Side-chain changes in a nanobody modelled against a Burkholderiaceae PC4 domain protein

The target was a transcriptional coactivator p15 (PC4) C-terminal domain-containing protein from Burkholderiaceae.

Target sequence: MTAKKIAHQGKAQAGRNDTANSSSDTEYLVRFLDAVKNASERLRVDLKTYRGNTYIDIRVWYVDAAGQYHPSSKGVMLKPTLAPELLRGIALAAQSFDPKGAA

Starting nanobody, numbered sequentially along the chain: QVQLVESGGGLVQAEGSLRLSCLVSGDVGRILILGWYRQAPGKQREFVARIIGKDRIEYADSVRGRFTISKDNSKKTLYLQMGSLQPEDTAVYYCRLISEKNYWGQGTQVTVSS

The predicted pose of the binder on its target:
């Protein structure tokens, strides 16, 4: 854990104790998704700011030996205006596994 | 071009009430979060209350039950109704708007005397 930075112990605990490796450039504001990916990883969707700009962050978080989750390099940081297109893409992909093919 | 202008601060006695307003002007785009923060002398700025999206509201533990955040979209105004004020609520209160960009107001002083 790289602890130089922000008051990371003050971050919200959205179902898990999180220690983000955040600089003064980054602030995690709101968590919208916190799904189990596997025994040591969670898939999270957060709203965050980076250097004055706002993003939707879709990212794998991993747990350390102390039980604290950290953001991994596996993820994307999206401008919020891309969200409707991403949602459409995900919905279409998900429908390919639905026997009814509902739209 | 985007401006956030706070008003409604002032001097009030303990157990008193104040209502803060924040007028939003300019082309802000899609608003994701509207909120209030405060900074007491010698302390770090801290979260007070926010509205996320249409109607999800969150409060800091220290103000829950005493403060109420609301908005009036037709007036482009964010409000903070502050009740049961204590000297520890003395601070400069800041409006914050999060869209694609992160905006702060200039702040309004609230002083609660004992």
């Amino acid at each position: 854990m790289t602890a130089k930075k922000i008051a990371h112990q003050g971050k919200a605990q959205a179902g898990r104790n999180d220690t983000a490796n955040s600089s003064s450039d980054t602030e995690y504001l709101v968590r919208f998704l916190d799904a189990v990916k596997n025994a040591s990883e969670r898939l999270r969707v957060d709203l965050k700011t980076y250097r004055g700009n706002t993003y939707i962050d879709i990212r794998v978080w991993y747990v350390d030996a102390a039980g604290q989750y950290h953001p991994s390099s596996k993820g994307v940081m999206l401008k919020p205006t891309l969200a409707p297109e991403l949602l459409r893409g995900i919905a279409l992909a998900a429908q390919s596994f639905d026997p009814k093919g509902a739209a | 071009q985007v401006q956030l202008v706070e008003s409604g601060g002032g001097l009030v006695q303990a157990e008193g009430s104040l209502r803060l307003s924040c007028l939003v002007s300019g082309d802000v785009g899609r608003i994701l979060i509207l909120g209030w923060y405060r900074q007491a002398p010698g302390k770090q700025r801290e979260f007070v209350a926010r509205i996320i999206g249409k109607d999800r509201i969150e409060y800091a533990d220290s103000v829950r039950g005493r403060f109420t955040i609301s908005k009036d979209n037709s007036k482009k105004t964010l409000y903070l109704q502050m009740g049961s004020l204590q000297p520890e609520d003395t601070a400069v209160y800041y409006c914050r708007l999060i869209s694609e960009k992160n905006y702060w107001g200039q702040g309004t002083q609230v002083t609660v005397s004992s």

Every structure and outcome described here was computed, and none rests on a binding measurement.

1. Arg30Ile left predicted binding essentially unchanged. Neither the arginine nor the isoleucine at this CDR1 position made steady contact with the target, although the pose shifted. Exchanging a charge for a hydrocarbon probably mattered little because the side chain lay outside the interface. The starting design remained the reference.

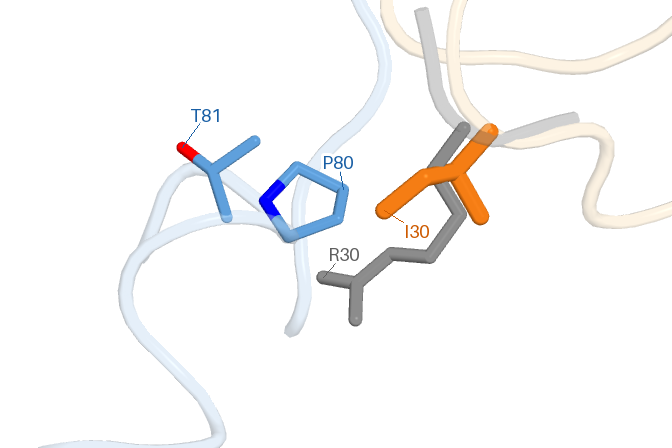
Arg30Ile near target Pro80 and Thr81, with the old side chain in gray, the new one in orange and target residues in blue. Here and below, any dashes link polar atoms that lie close in one sampled model; only those that persist from model to model count as bonds in the text.

2. Ile52Leu + Ile98Tyr + Glu100Thr gave a poorer predicted binder. In the reference, CDR2 Ile52 lay against target Val30 and Phe32, CDR3 Ile98 against target Leu29 and Thr54, and Glu100 formed a main-chain hydrogen bond with target Thr54. The mutant could not be placed reliably. Reshaping these hydrophobic contacts may have spoiled the fit, but no single change could be blamed.

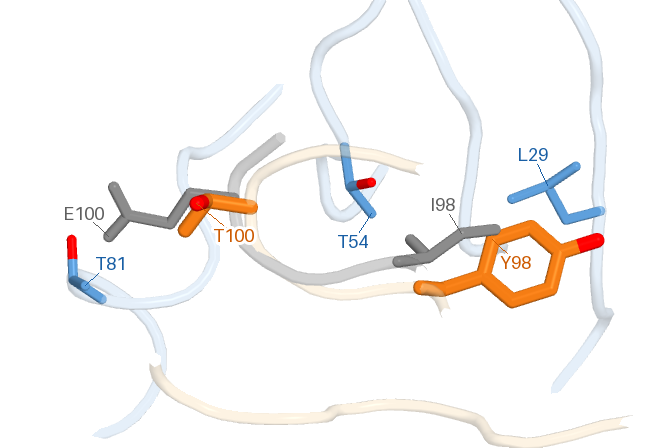
Ile98Tyr and Glu100Thr with target Leu29, Thr54 and Thr81.

3. Arg30Tyr + Ser99Arg was predicted to weaken binding. Binder Arg30 had no steady partner, whereas CDR3 Ser99 had a backbone hydrogen bond to target Thr54. No dependable pose emerged. Since position 30 had tolerated isoleucine, crowding by the long arginine at 99 was the likelier cause, though the tyrosine was not excluded.

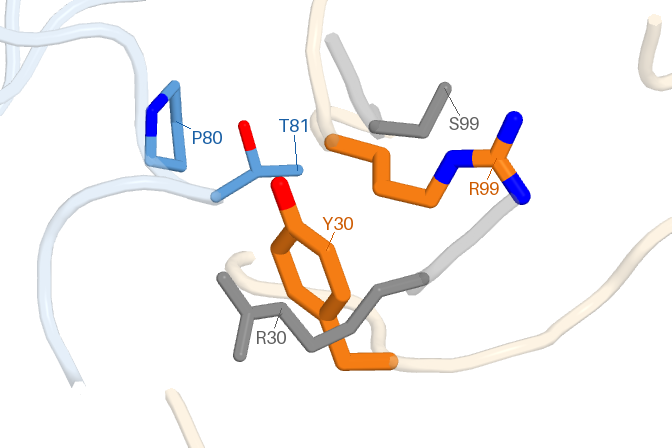
Arg30Tyr and Ser99Arg with target Pro80 and Thr81.

4. With Arg50Val + Glu100Gln, predicted binding was reduced. CDR2 Arg50 had hydrogen-bonded to the backbone of target Leu29, which a valine side chain cannot do. Glutamine could in principle keep the main-chain bond from binder position 100 to target Thr54, but it removed a negative charge. The mutant's placement was uncertain, and the two effects could not be separated.

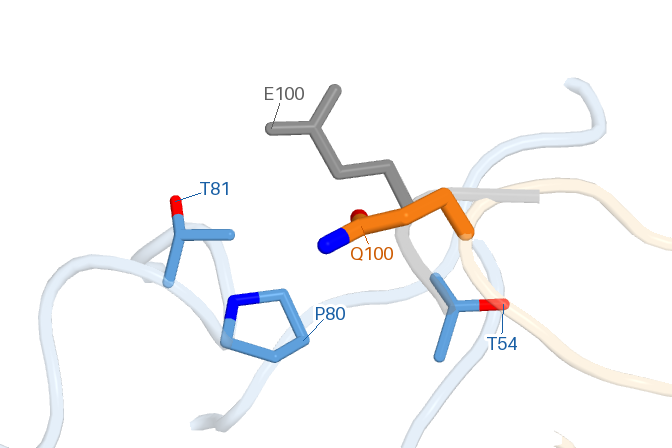
Glu100Gln with target Thr54, Pro80 and Thr81.

5. Ile98Arg + Ser99Arg was expected to be a weaker binder. The original CDR3 residues supplied packing against target Leu29 and Thr54 and a backbone hydrogen bond to Thr54. No convincing complex was obtained with the arginines. Adjacent bulky cations probably suited this partly nonpolar strand surface badly.

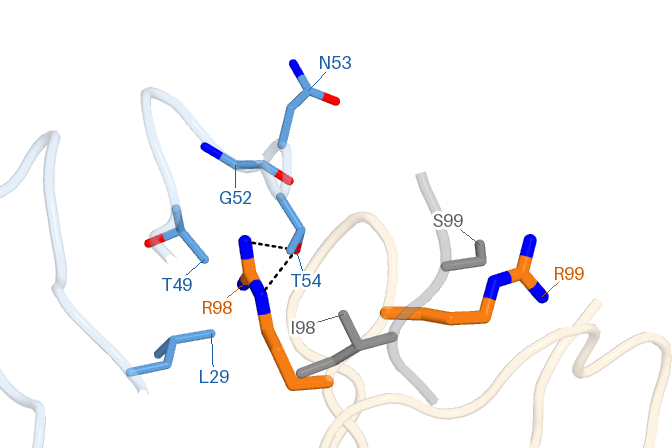
Ile98Arg and Ser99Arg with target Leu29, Thr49, Gly52, Asn53 and Thr54.

6. Leu32Met + Arg96Ala + Ser99Leu was predicted to destabilize the complex. In the reference, CDR1 Leu32 rested against target Leu47 and Pro80, CDR3 Arg96 formed a salt bridge with target Glu27, and Ser99 bonded to target Thr54. The mutant had no well-defined binding mode. Alanine could not supply the salt bridge, but the altered shapes at 32 and 99 may also have contributed.

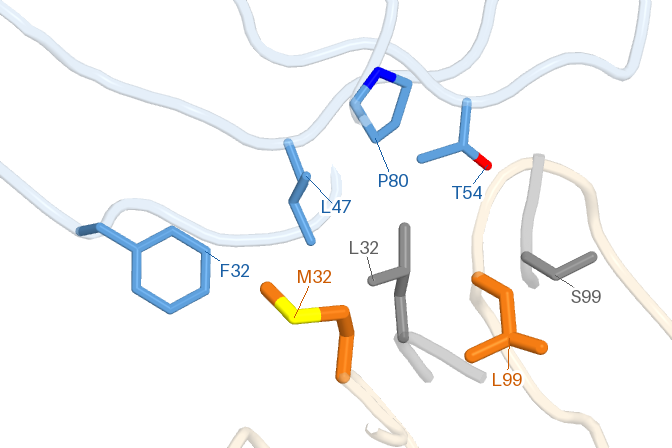
Leu32Met and Ser99Leu with target Phe32, Leu47, Thr54 and Pro80.

7. Arg50Tyr made no appreciable difference to predicted binding. The hydrogen bond to the backbone of target Leu29 gave way to packing of the tyrosine against target Val30. In the shifted pose, binder Asn102 also reached target Thr49. The new packing may have offset the lost bond, and the change was not retained.

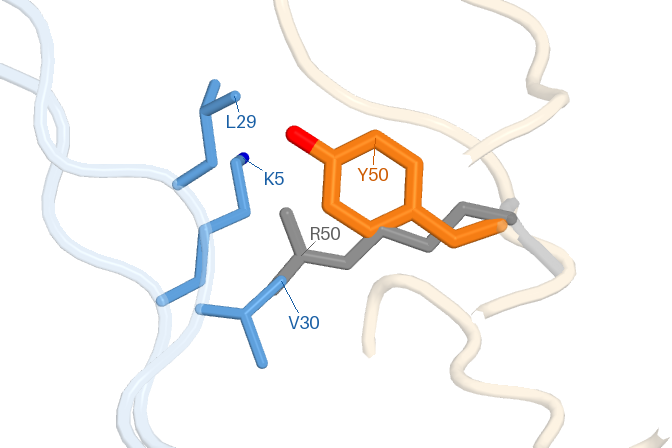
Arg50Tyr with target Lys5, Leu29 and Val30, the old binder superimposed on the new pose.

8. Leu32Asn + Ile52Thr + Glu100Gln was a poorer predicted binder. Polar residues replaced the leucine that touched target Leu47 and Pro80 and the isoleucine that touched target Val30 and Phe32, while position 100, beside target Thr54, lost its charge. The model found no trustworthy arrangement. Weaker hydrophobic packing was a plausible explanation, although the changes were not isolated.

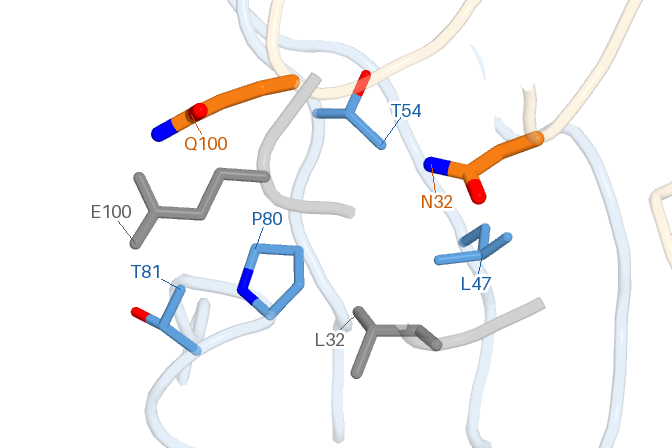
Leu32Asn and Glu100Gln with target Leu47, Thr54, Pro80 and Thr81.

9. Arg96Glu reduced predicted binding. The arginine had paired with target Glu27, and the mutant no longer docked in a reliable way. Reversing the charge presumably turned attraction into repulsion. This single change, consistent with mutant 6, pointed to a preference for a positive side chain at binder position 96.

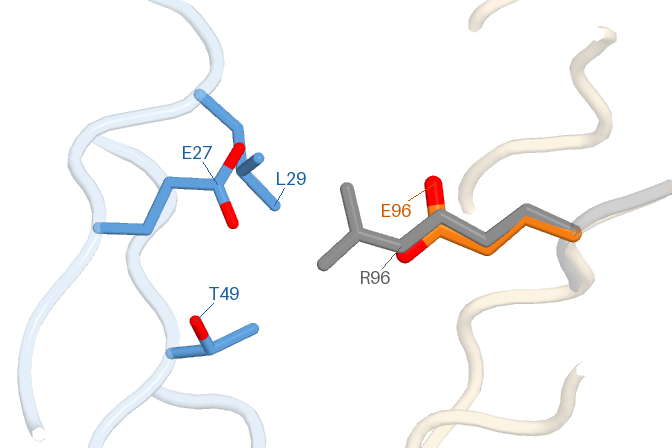
Arg96Glu with target Glu27, Leu29 and Thr49, the mutant superimposed on the earlier design's pose.

10. For Asn102Leu, predicted binding was about the same. Like the asparagine, this CDR3 leucine touched target Gly52 and formed a main-chain hydrogen bond with it, an interaction that needs no particular side chain. The pose shifted and the leucine also met target Thr49, but this extra nonpolar contact brought no evident benefit.

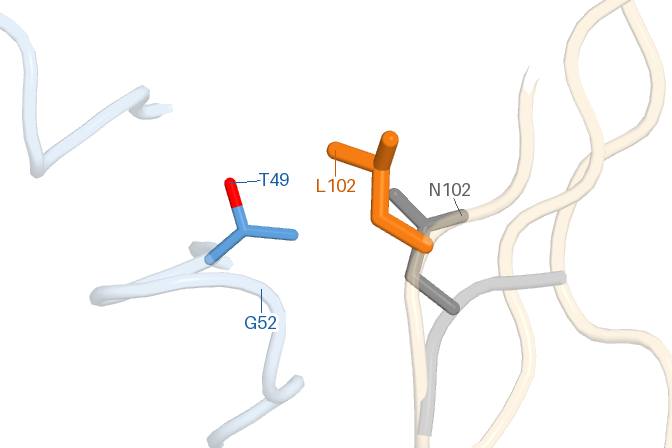
Asn102Leu with target Thr49 and Gly52.

11. Leu32Trp + Ile33Leu + Arg56Leu was predicted to weaken binding. CDR1 Leu32 and Ile33 had together covered target Leu29, Leu47 and Pro80, while CDR2 Arg56 only grazed target Val30, Arg31 and Phe32. The mutant's position on the target was unresolved. The large indole or the altered branching at 33 may have disturbed the hydrophobic fit. The reference was still the starting design.

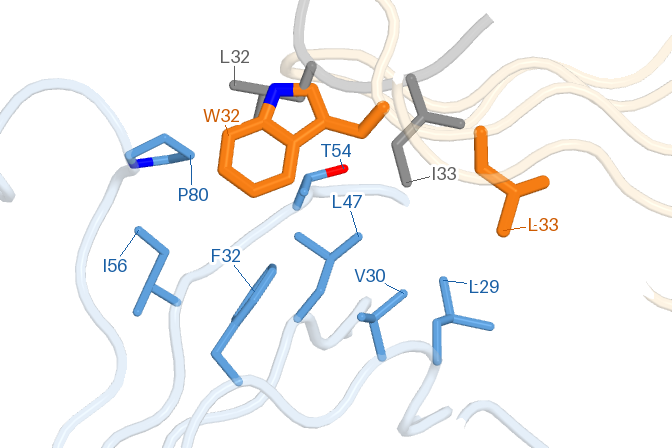
Leu32Trp and Ile33Leu with target Leu29, Val30, Phe32, Leu47 and Pro80.

12. Leu32Tyr + Asn102Arg improved predicted binding. Tyr32 kept the leucine's contacts with target Leu47 and Pro80 and extended to target Thr54. Arg102 gave up the asparagine's contacts with target Gly52, forming salt bridges with target Asp18 and Glu27 and both packing against and hydrogen-bonding to target Thr49. As the pose shifted, binder Ile33 reached target Val30, and Glu100 gained a further backbone hydrogen bond to target Thr54. A long cation appeared well matched to the acidic residues, though this mutant alone could not apportion the gain. It became the reference.

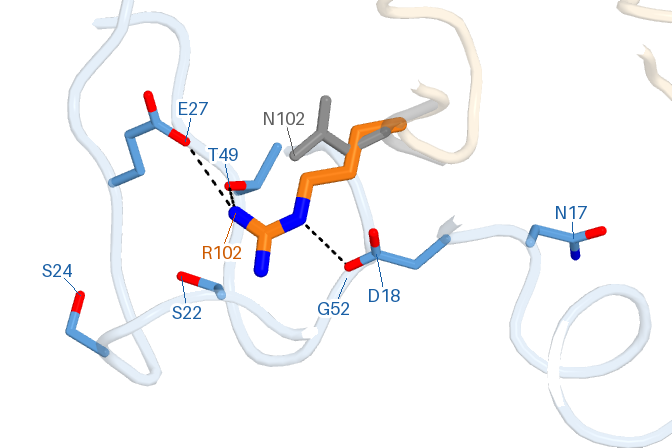
Asn102Arg with target Asp18, Glu27, Thr49 and Gly52, the old binder superimposed on the new pose.

13. The reversion Tyr32Leu left predicted binding effectively unaltered. Leucine touched only target Leu47, without the tyrosine's reach to Thr54 and Pro80. In the adjusted pose, binder Arg102 gained a main-chain bond to target Gly52 but lost its packing against Thr49. Binder Ile33 also left target Val30, and Lys101 lost its hydrogen bond to target Asn53. The neutral result suggested that Arg102 accounted for most of the previous gain. Tyr32 stayed in the reference.

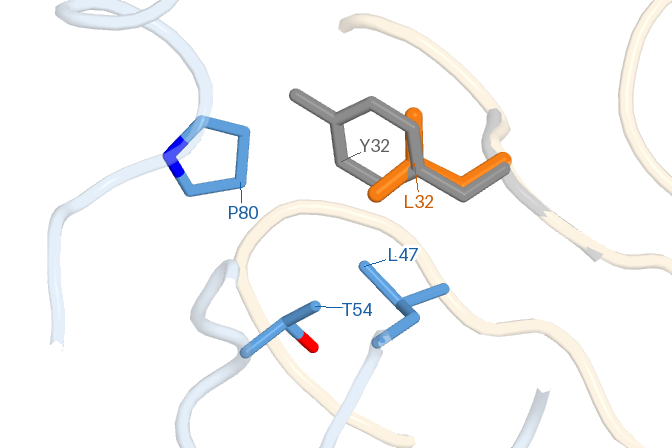
Tyr32Leu with target Leu47, Thr54 and Pro80, the old binder superimposed on the new pose.

14. Glu100Ile was expected to be a weaker binder. Isoleucine preserved the backbone hydrogen bonds to target Thr54 and added contact with target Pro80, and in the shifted pose binder Arg102 gained a main-chain bond to target Gly52. These contacts did not explain the decline. The negative charge may have been useful, as it was also removed in the unfavorable mutants 2, 4 and 8.

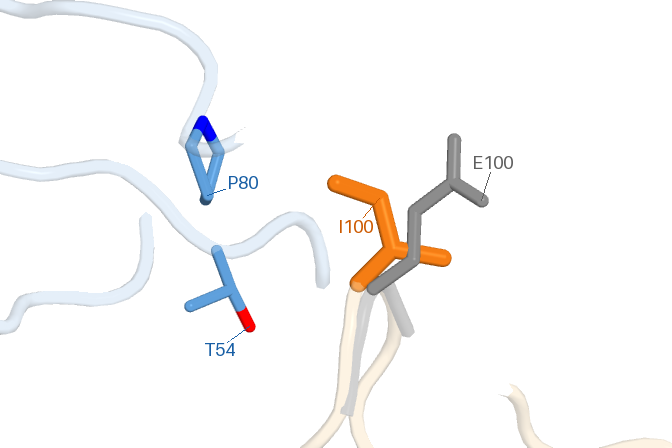
Glu100Ile with target Thr54 and Pro80, the old binder superimposed on the new pose.

15. Arg102His was predicted to destabilize the complex. The salt bridges to target Asp18 and Glu27 and the contacts with Thr49 disappeared, leaving histidine only resting against target Gly52. The pose moved, and binder Ile33 lost contact with target Val30. Shorter and mostly uncharged, histidine probably could not replace the arginine's reach and charge, so Arg102 was kept.

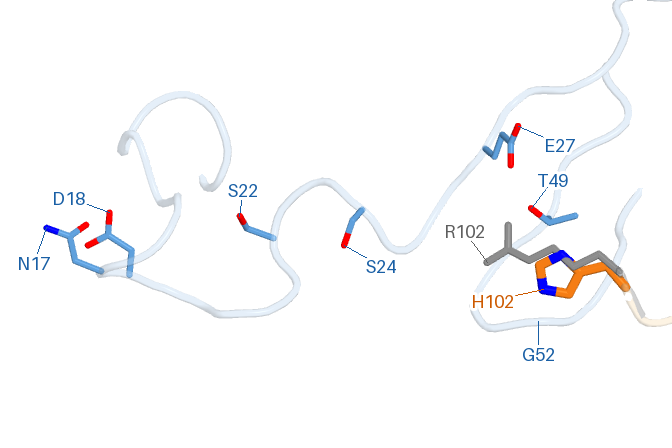
Arg102His with target Asp18, Glu27, Thr49 and Gly52.

16. Lys101Arg was a better predicted binder. Both residues at this CDR3 position hydrogen-bonded to target Asn53. With the accompanying shift, binder Arg102 gained a main-chain bond to target Gly52 but lost its packing against Thr49, and Ile33 parted from target Val30. The broader guanidinium group may have suited the target loop better, although the contacts gave no clear reason. This mutant became the reference.

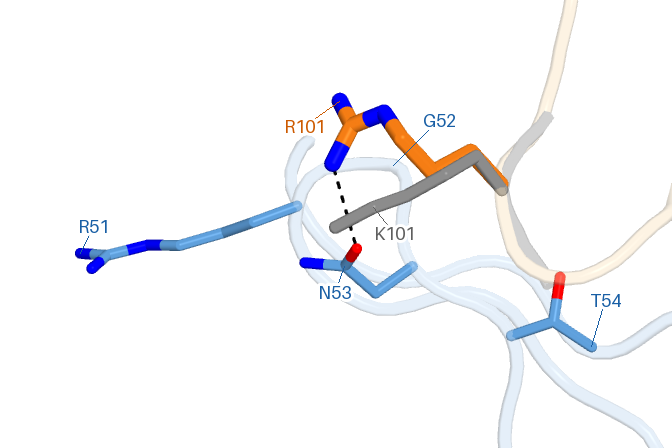
Lys101Arg with target Arg51, Gly52, Asn53 and Thr54, the old binder superimposed on the new pose.

17. Lys54Glu + Ser99Ala + Glu100Asp was predicted to strengthen binding. Binder position 54, in CDR2, had no steady target contact before or after. Ala99 and Asp100 preserved their predecessors' backbone hydrogen bonds to target Thr54, showing that the serine hydroxyl was not needed for them. The pose shifted, but no new contact accounted for the gain. Compact CDR3 side chains or the more negative overall charge may have helped, and none of the changes could be credited alone. All were carried forward.

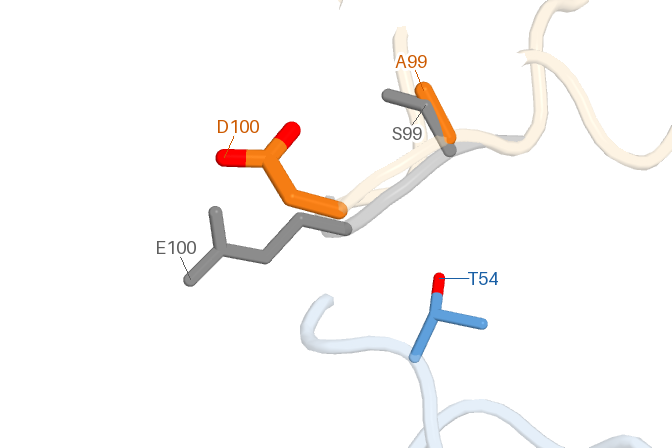
Ser99Ala and Glu100Asp with target Thr54, the old binder superimposed on the new pose.

Mutant 17 was the best design overall, differing from the start by Leu32Tyr + Lys54Glu + Ser99Ala + Glu100Asp + Lys101Arg + Asn102Arg. It was expected to be a far stronger binder than the starting nanobody, and its interface was modelled with moderate confidence.

Final sequence: QVQLVESGGGLVQAEGSLRLSCLVSGDVGRIYILGWYRQAPGKQREFVARIIGEDRIEYADSVRGRFTISKDNSKKTLYLQMGSLQPEDTAVYYCRLIADRRYWGQGTQVTVSS

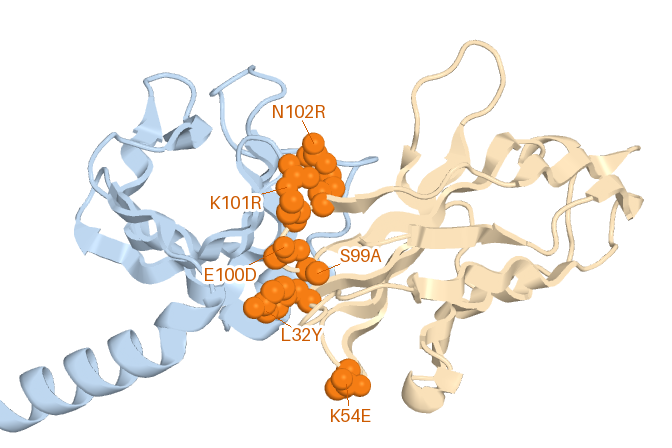
The final complex, with the target in pale blue, the binder in pale orange and side chains that differ from the start as orange spheres.

The predictions favored a binder whose CDR3 ran along target Gly52 to Thr54, held largely by backbone hydrogen bonds. Here the preferred binder residues were small at 99 (alanine or serine), acidic at 100, and arginine at 101, beside target Asn53. Arginine was also favored at 96, opposite target Glu27, and at 102. Arg102 bonded to target Thr49 and Gly52 in the final model, where its earlier salt bridges were no longer evident.

Hydrophobic side chains carried the rest of the modelled interface. Binder Tyr32, for which leucine served about as well, and Ile33 covered target Leu29, Leu47 and Pro80. Binder Ile98 met target Leu29 and Thr54, and Ile52 met target Val30. Binder position 50 accepted either arginine, bonding to the backbone of target Leu29, or tyrosine, and Glu58 touched target Lys11.

The single changes that the predictions disfavored were glutamate at binder position 96, isoleucine at 100 and histidine at 102. Bulky residues at 99 and polar or much larger residues at the hydrophobic positions also fared poorly, though only in combination with other changes. Extra nonpolar contact at 100 or 102 was not by itself enough to improve predicted binding.